The target was holo-[acyl-carrier-protein] synthase from Gammaproteobacteria: MIGIGTDIVEIERVEAVWRRHQERFERRILTPDEVRICRARTQPWRYLAKRFAAKEAIAKSMGTGIGIALSWQDIELRAAPSGAPVVHLSPRGSALARKKGGSRVLLSLSDERAYAVAFAVLLA

The starting antibody Fv, numbered sequentially along each chain, was: VH: QVQLVQSGAEVKKPGASVKVSCKAFGYLFELYRMHWVRQAPGQGLEWVGWINPLLGTTRYAQKFQGRVTMTRDTSISTAYMELSRLRSDDTAVYYCARFPWDTLDARASWGQGTMVTVSS VL: DIQMTQSPSSVSASVGDRVTIACQASQYIDDFLNWYQQRPGKAPQLLIYKADTLGSGVPSRFSGSGSGTDFTLTINSLQPEDFATYYCQQEFYEGVTFGGGTKLEIK

Structure prediction before any mutation:
């Protein structure tokens, strides 16, 4: 295990930001494919809250946080055939992981009515 | 255009506290860390800390741990830095700053600076 | 914490000269290093980000290079407006560190 990251976000805070900015917020946090999924949801801000928490946790596991080294657009969450979340890193995100001694990131997500929680591990 | 506008200069006595504000324009305030950096007269840049405006979480340089508190009001896109138990060597210009983010948003901006003078 | 060591601390040069400023990180930071220019009495301004990419509106006489721990800012054909203080800054780690600065003075 090279690094670990966790993040928790209050869904109501994300909803407030989404209501103020909508598409601008979505496009900053989400990849194009994720935006399409988000817009198909009845509560887009809950999808956004999970993705925000996940991407923050993944960036923490890299040791950088979200910023110039690793942005939200470098991280895409996909679904395995089982439905489990799978982390996909952009070419530069993958290169950063390798420079840190890692090969892939594992992710666990959970939410309840008020909060979304993410837990990420950068594996060797 | 990213713009950061800070509150005006302050003169304080040793032992007092100061709270500097920084209002952000032209970007999604909640999504980018706000940094605070100070510069004593004739000296270099010294990082104080950052706040994540969405989460309200902070990280402070060890030197300031226990004396600095960073907060924000997202409804008016404004960040705050409060420094307590002021000493004469806290005399400096205090900047808020947004650093380059990523290839989609590599913009950086610094506030105009707030002079804080601590004198007896 | 990461230390960022700039050298020289000051340099005197003439208009038209080529000036090179060095920045060394105490630990590996890949290419996540920024350069700032600060004119007297002004806030710093972004010059170069990610080691070698010019900030918006920055003249091409400025260039940056390096990766890992050793970085260089070069000013080709120095102009009168370039007399300022220059700072490097790492962004690879969550805690930010600035170099001590390099004051560029007119000879």
């Amino acid at each position: 295990m090279i690094g670990i990251g966790t993040d928790i976000v209050e869904i109501e805070r994300v909803e407030a930001v989404w209501r103020r900015h909508q598409e601008r917020f979505e496009r900053r946090i989400l990849t194009p494919d994720e935006v399409r999924i988000c817009r198909a949801r009845t509560q887009p801000w809950r999808y956004l809250a999970k993705r925000f928490a996940a991407k923050e946790a993944i960036a923490k596991s890299m040791g950088t946080g979200i910023g110039i080294a690793l942005s939200w657009q470098d991280i895409e969450l996909r679904a395995a055939p089982s439905g489990a979340p799978v982390v996909h890193l952009s070419p530069r995100g993958s290169a950063l992981a390798r420079k840190k001694g890692g090969s892939r990131v594992l992710l666990s997500l959970s939410d309840e009515r008020a909060y979304a929680v993410a837990f990420a591990v950068l594996l060797a | 255009q990213v713009q950061l506008v800070q509150s005006g200069a302050e003169v304080k006595k040793p032992g007092a506290s100061v709270k500097v504000s920084c209002k952000a324009f032209g970007y999604l305030f909640e999504l980018y860390r706000m940094h605070w950096v100070r510069q004593a007269p004739g000296q270099g840049l010294e990082w104080v800390g950052w706040i994540n405006p969405l989460l309200g979480t902070t990280r402070y340089a060890q030197k300031f741990q226990g004396r600095v508190t960073m907060t924000r009001d997202t409804s008016i896109s404004t960040a705050y830095m409060e420094l307590s138990r002021l000493r004469s060597d806290d005399t400096a210009v205090y900047y808020c700053a947004r650093f380059p983010w990523d290839t989609l948003d590599a913009r950086a901006s610094w506030g105009q600076g707030t002079m804080v003078t601590v004198s007896s | 914490d990461i230390q960022m060591t700039q050298s020289p601390s000051s340099v005197s040069a003439s208009v038209g000269d080529r000036v090179t400023i060095a920045c060394q990180a105490s630990q590996y930071i890949d290419d996540f290093l920024n350069w700032y220019q600060q004119r007297p009495g002004k806030a710093p301004q972004l010059l170069i980000y990610k080691a070698d990419t010019l900030g918006s509106g920055v003249p091409s006489r400025f260039s940056g290079s390096g990766s890992g721990t050793d970085f260089t800012l070069t000013i080709n054909s120095l102009q009168p407006e370039d007399f300022a203080t220059y700072y490097c800054q790492q962004e690879f780690y969550e805690g930010v560190t600035f170099g001590g600065g390099t004051k560029l003075e007119i000879k």

All structures and binding effects described here were computed, not measured.

## Variant 1

VH L28A/VL F92D replaced a CDR-H1 leucine lying against target H21 and R24, and a CDR-L3 phenylalanine touching target T64, L96 and K100. The variant underperformed the starting parent in silico and was dropped. No reliable pose emerged, so the loss of hydrophobic surface is only a plausible explanation.

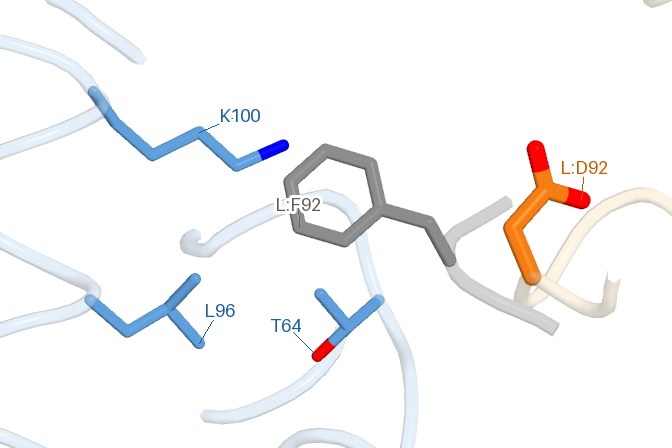
VL F92D, with the old side chain gray, the new one orange, and target T64, L96 and K100 blue. In every panel, a dashed line is a polar contact in that particular model; the description keeps to bonds found in a majority of the models.

## Variant 2

VH L28I/W101Y changed the same leucine and the CDR-H3 tryptophan, which contacted target I66, G67 and W72 and shared a backbone hydrogen bond with I68. A large predicted gain made this the new parent. Both replacements kept those contacts, while VH Y32 reached target W72, VH L55 reached target D7, and VL E94 formed a backbone hydrogen bond with target G63. The altered shapes may have let neighboring residues settle closer, though neither swap can be credited alone.

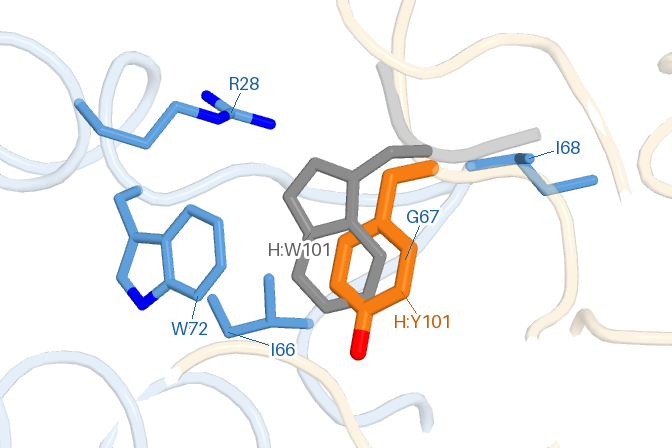
VH W101Y with target I66, G67, I68 and W72.

## Variant 3

VH I28L/L54I restored leucine beside target H21 and R24 and altered a CDR-H2 leucine that met target R13, V14 and F52. It was far inferior by the score, and the parent stayed. VH L28 kept the same partners, but VH I54 traded target R13 for V17, and the VH Y32 and L55 contacts gained in variant 2 disappeared. Side-chain branching probably mattered against these helices.

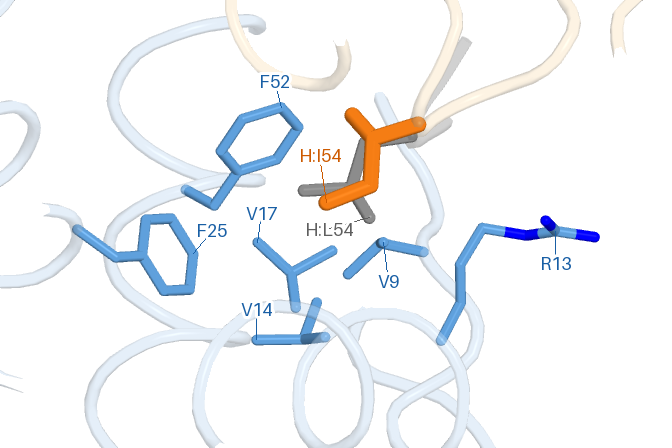
VH L54I among target R13, V14, V17 and F52.

## Variant 4

VH L54S/VL N34Y removed that CDR-H2 leucine and enlarged a CDR-L1 asparagine that grazed target I68. The pair was predicted to be very damaging and was discarded. VL Y34 packed against I68, while VH S54 kept target F52 and made a backbone hydrogen bond to R13. It no longer reached V14, however, and VH L55 lost target D7 and V9. Serine likely left this hydrophobic patch underfilled.

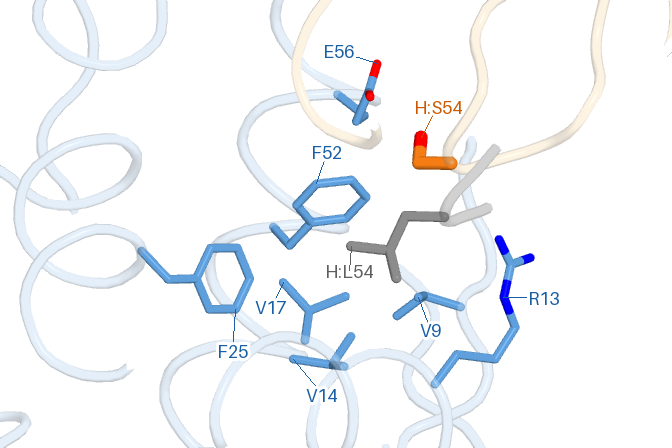
VH L54S beside target V9, R13, V14 and F52.

## Variant 5

VH L55T/VL F92K changed the next CDR-H2 leucine, which covered target D7, V9, F52 and E56, and the phenylalanine on target L96 and K100. The swaps were predicted to destabilize the complex greatly, and neither was kept. The pose shifted, VH T55 only brushed target I8 and R13, and VH Y101 left target I66 and G67. VL K92 sat near target K100, so repulsion may have compounded the lost packing.

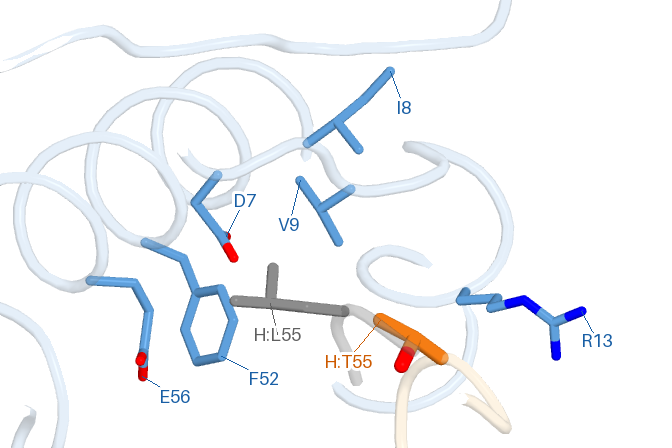
VH L55T with target D7, V9, F52 and E56.

## Variant 6

VH E30D/Y101T shortened a CDR-H1 glutamate that touched target V17 and salt-bridged R20, and removed the ring lying on target I66, G67 and W72. The predicted loss was large, leaving the parent unchanged. VH D30 preserved the glutamate's interactions, whereas VH T101 retained only the backbone bond to target I68. The missing ring was the likelier cause.

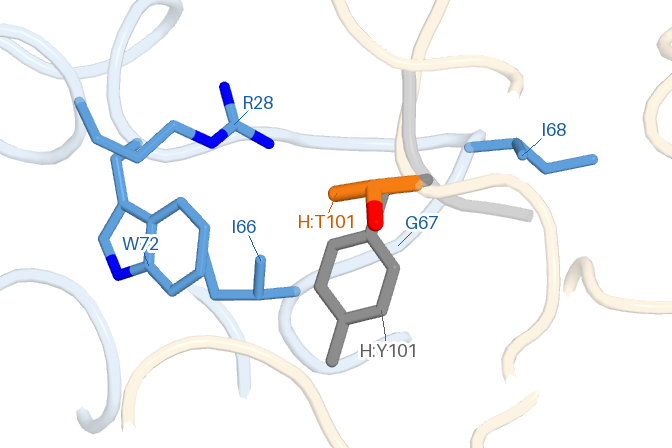
VH Y101T near target I66, G67, I68 and W72.

## Variant 7

VH R33K/VL Y93S replaced a CDR-H1 arginine salt-bridged to target E56 and a CDR-L3 tyrosine that skimmed target G63, T64 and K100. This variant outperformed the parent in silico and succeeded it. VH K33 gave up the salt bridge for a hydrogen bond to the target I66 backbone, VL S93 remained peripheral, and VH L104 gained target R28. Lysine may have suited the target loop better, although its effect was not isolated.

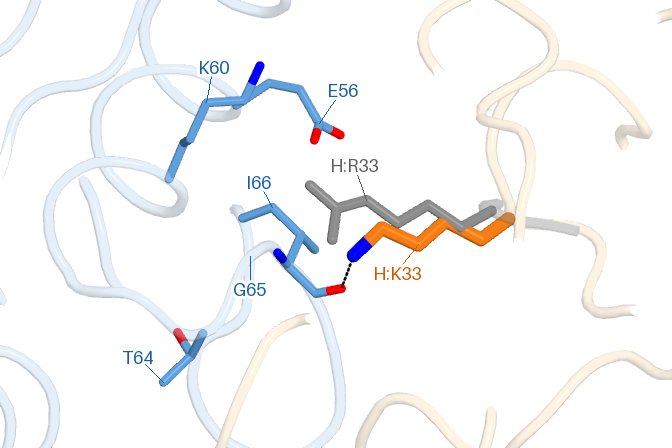
VH R33K with target E56, T64, G65 and I66.

## Variant 8

VH Y101R/VL F32L exchanged the tyrosine on target I66, G67 and W72 and a CDR-L1 phenylalanine on target I68 and A69. It was inferior by the score and was set aside. Both new residues kept those partners, but VH R101 brought a positive charge close to target R28, which lost its contact with VH L104. Repulsion was a reasonable suspect.

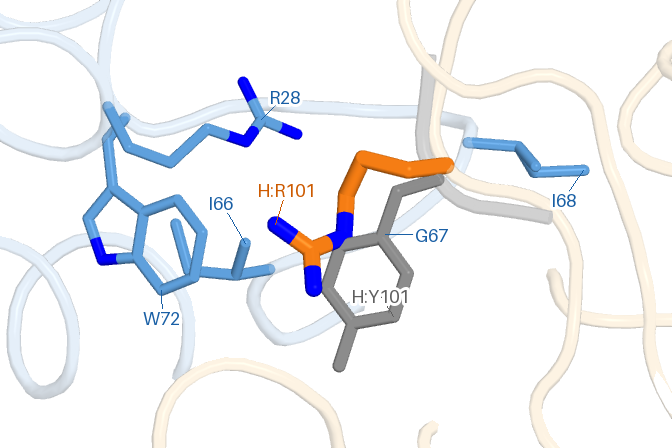
VH Y101R beside target R28, I66, G67 and W72.

## Variant 9

VH E30W/L54D altered the glutamate on target V17 and R20 and the leucine on target R13, V14 and F52. It underperformed badly in silico, so the parent remained. The complex could not be modelled with confidence. Removing a salt bridge and putting a carboxylate against hydrophobic residues could each have been costly.

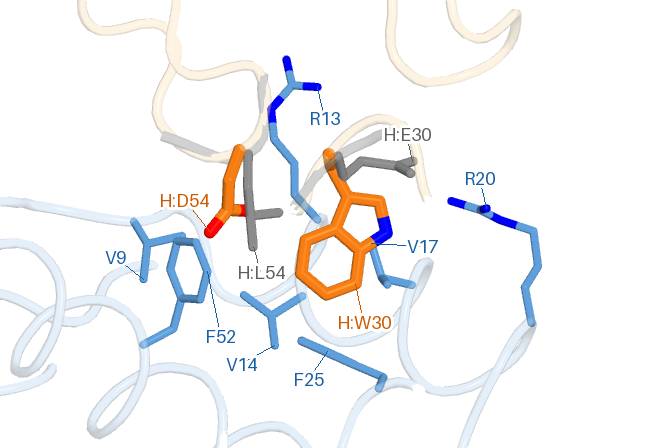
VH E30W/L54D laid onto the parent's pose, with target R13, V14, V17, R20 and F52.

## Variant 10

VH L54F/VL S93Q enlarged the same leucine and the serine at the edge of target G63 and T64. A large predicted loss ruled the pair out. VH F54 added target V9 and V17, while VL Q93 hardly engaged. Yet VH L55 lost target D7 and E56, and framework VH T74 lost its hydrogen bond to target R13, suggesting that the rigid ring displaced its neighbors.

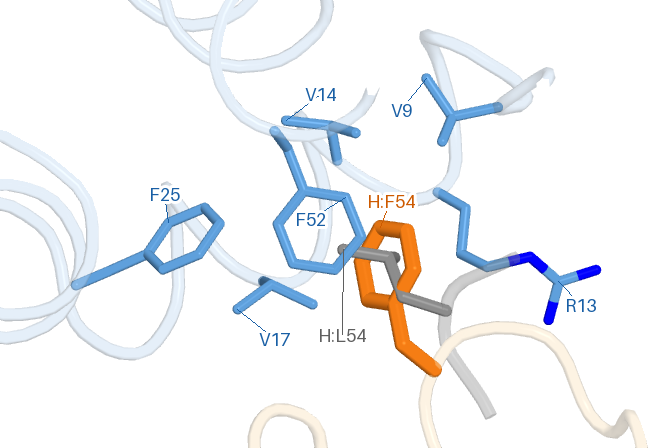
VH L54F among target V9, R13, V14, V17 and F52.

## Variant 11

VH K33Y/VL F32A replaced the lysine bonded to target I66 and the phenylalanine on target I68 and A69. The swaps were predicted to be tolerated, with no clear change, and the parent was retained. VH Y33 hydrogen-bonded to both target E56 and the I66 backbone, and VL A32 still reached I68 and A69. VH Y101 lost target W72 and its bond to I68, so gains and losses perhaps cancelled.

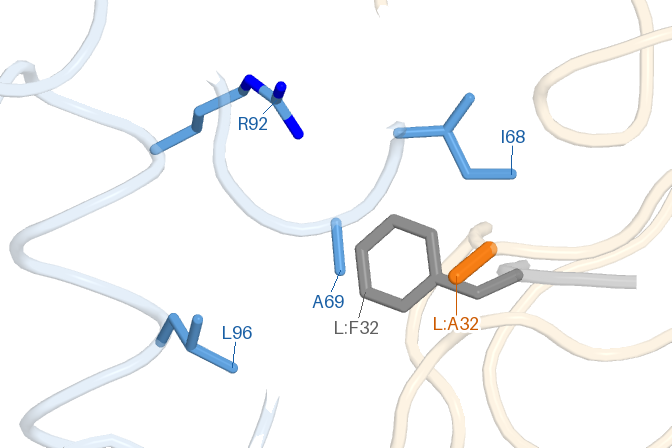
VL F32A with target I68, A69, R92 and L96.

## Variant 12

VH I28T/VL F92L changed the isoleucine, now against target H21, R24 and F25, and the phenylalanine on target K100. The result was far inferior by the score and was not carried forward. No dependable pose was available to explain it, though both swaps reduced nonpolar surface, as in variant 1.

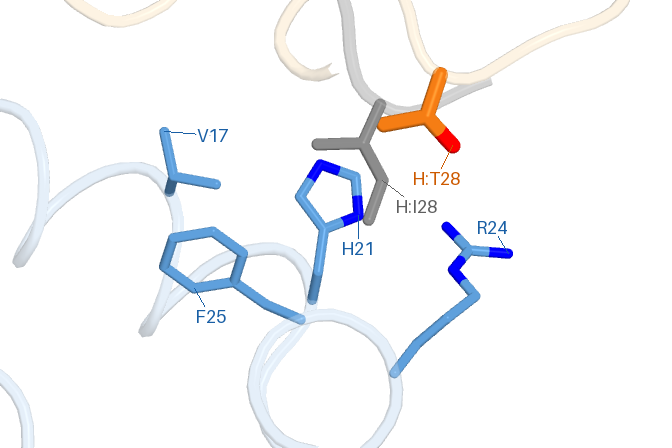
VH I28T near target V17, H21, R24 and F25.

## Variant 13

VH K33Q/N52F replaced the lysine bonded to target I66 and a CDR-H2 asparagine lightly touching target F52 and E56. Predicted to destabilize the complex severely, the pair was dropped. The new ring met target F52, but VH Q33 found no steady partner, VH L54 lost target V14, and VH L55 lost target D7. Crowding and the missing hydrogen bond may both have contributed.

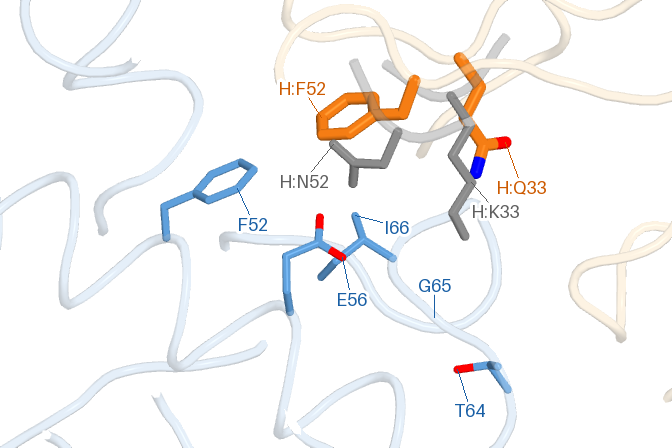
VH K33Q/N52F with target F52, E56, T64, G65 and I66.

## Variant 14

VH L54M/VL F32V changed the leucine on target R13, V14 and F52 and the phenylalanine on target I68 and A69. The combination was predicted to be advantageous and became the parent. VH M54 kept the leucine's partners, added target V9 and V17, and made a backbone hydrogen bond to R13. VH N52 bonded to target E56, although VL V32 touched only target A69 and VH Y101 lost its bond to target I68. Flexible methionine probably filled the patch without the disruption seen with phenylalanine, but the valine may also have helped.

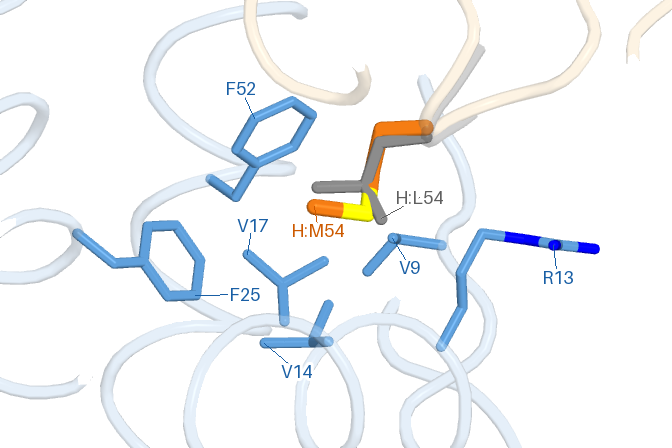
VH L54M among target V9, R13, V14, V17 and F52.

## What the target wants

Variant 14 was the best overall and far outperformed the start in silico. It carried VH L28I/R33K/L54M/W101Y and VL F32V/Y93S: VH: QVQLVQSGAEVKKPGASVKVSCKAFGYIFELYKMHWVRQAPGQGLEWVGWINPMLGTTRYAQKFQGRVTMTRDTSISTAYMELSRLRSDDTAVYYCARFPYDTLDARASWGQGTMVTVSS VL: DIQMTQSPSSVSASVGDRVTIACQASQYIDDVLNWYQQRPGKAPQLLIYKADTLGSGVPSRFSGSGSGTDFTLTINSLQPEDFATYYCQQEFSEGVTFGGGTKLEIK

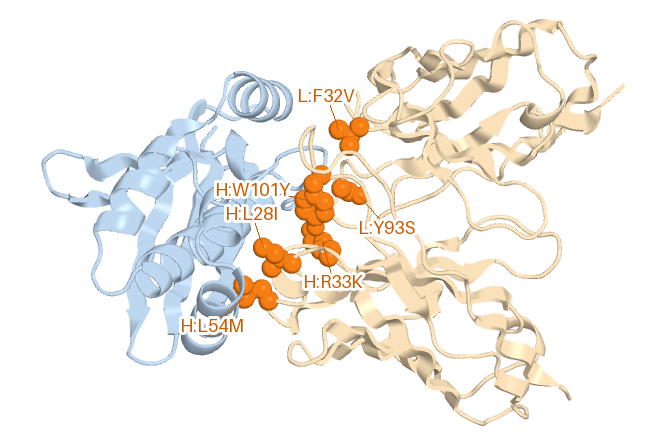
The final complex, with the target pale blue, the binder pale orange, and side chains differing from the start as orange spheres.

Because swaps came in pairs, preferences at single positions remain inferences. The predictions favor aliphatic side chains over the target's helices and adjoining strand: isoleucine at VH 28, methionine at VH 54 and leucine at VH 55, alongside the unvaried VH L31. They also favor aromatic rings at VH 101, against target I66 and G67, and at VL 92, against target L96 and K100. The preferred polar partners are an acid at VH 30 for target R20, a hydrogen-bond donor at VH 33 for the target I66 backbone, and asparagine at VH 52 for target E56. VL 32 can be small.

The predictions disfavor small or polar replacements at VH 28, 54, 55 and 101, loss of the ring at VL 92, rigid bulk at VH 52 or 54, beta-branching at VH 54, and positive charge beside target R28 or K100.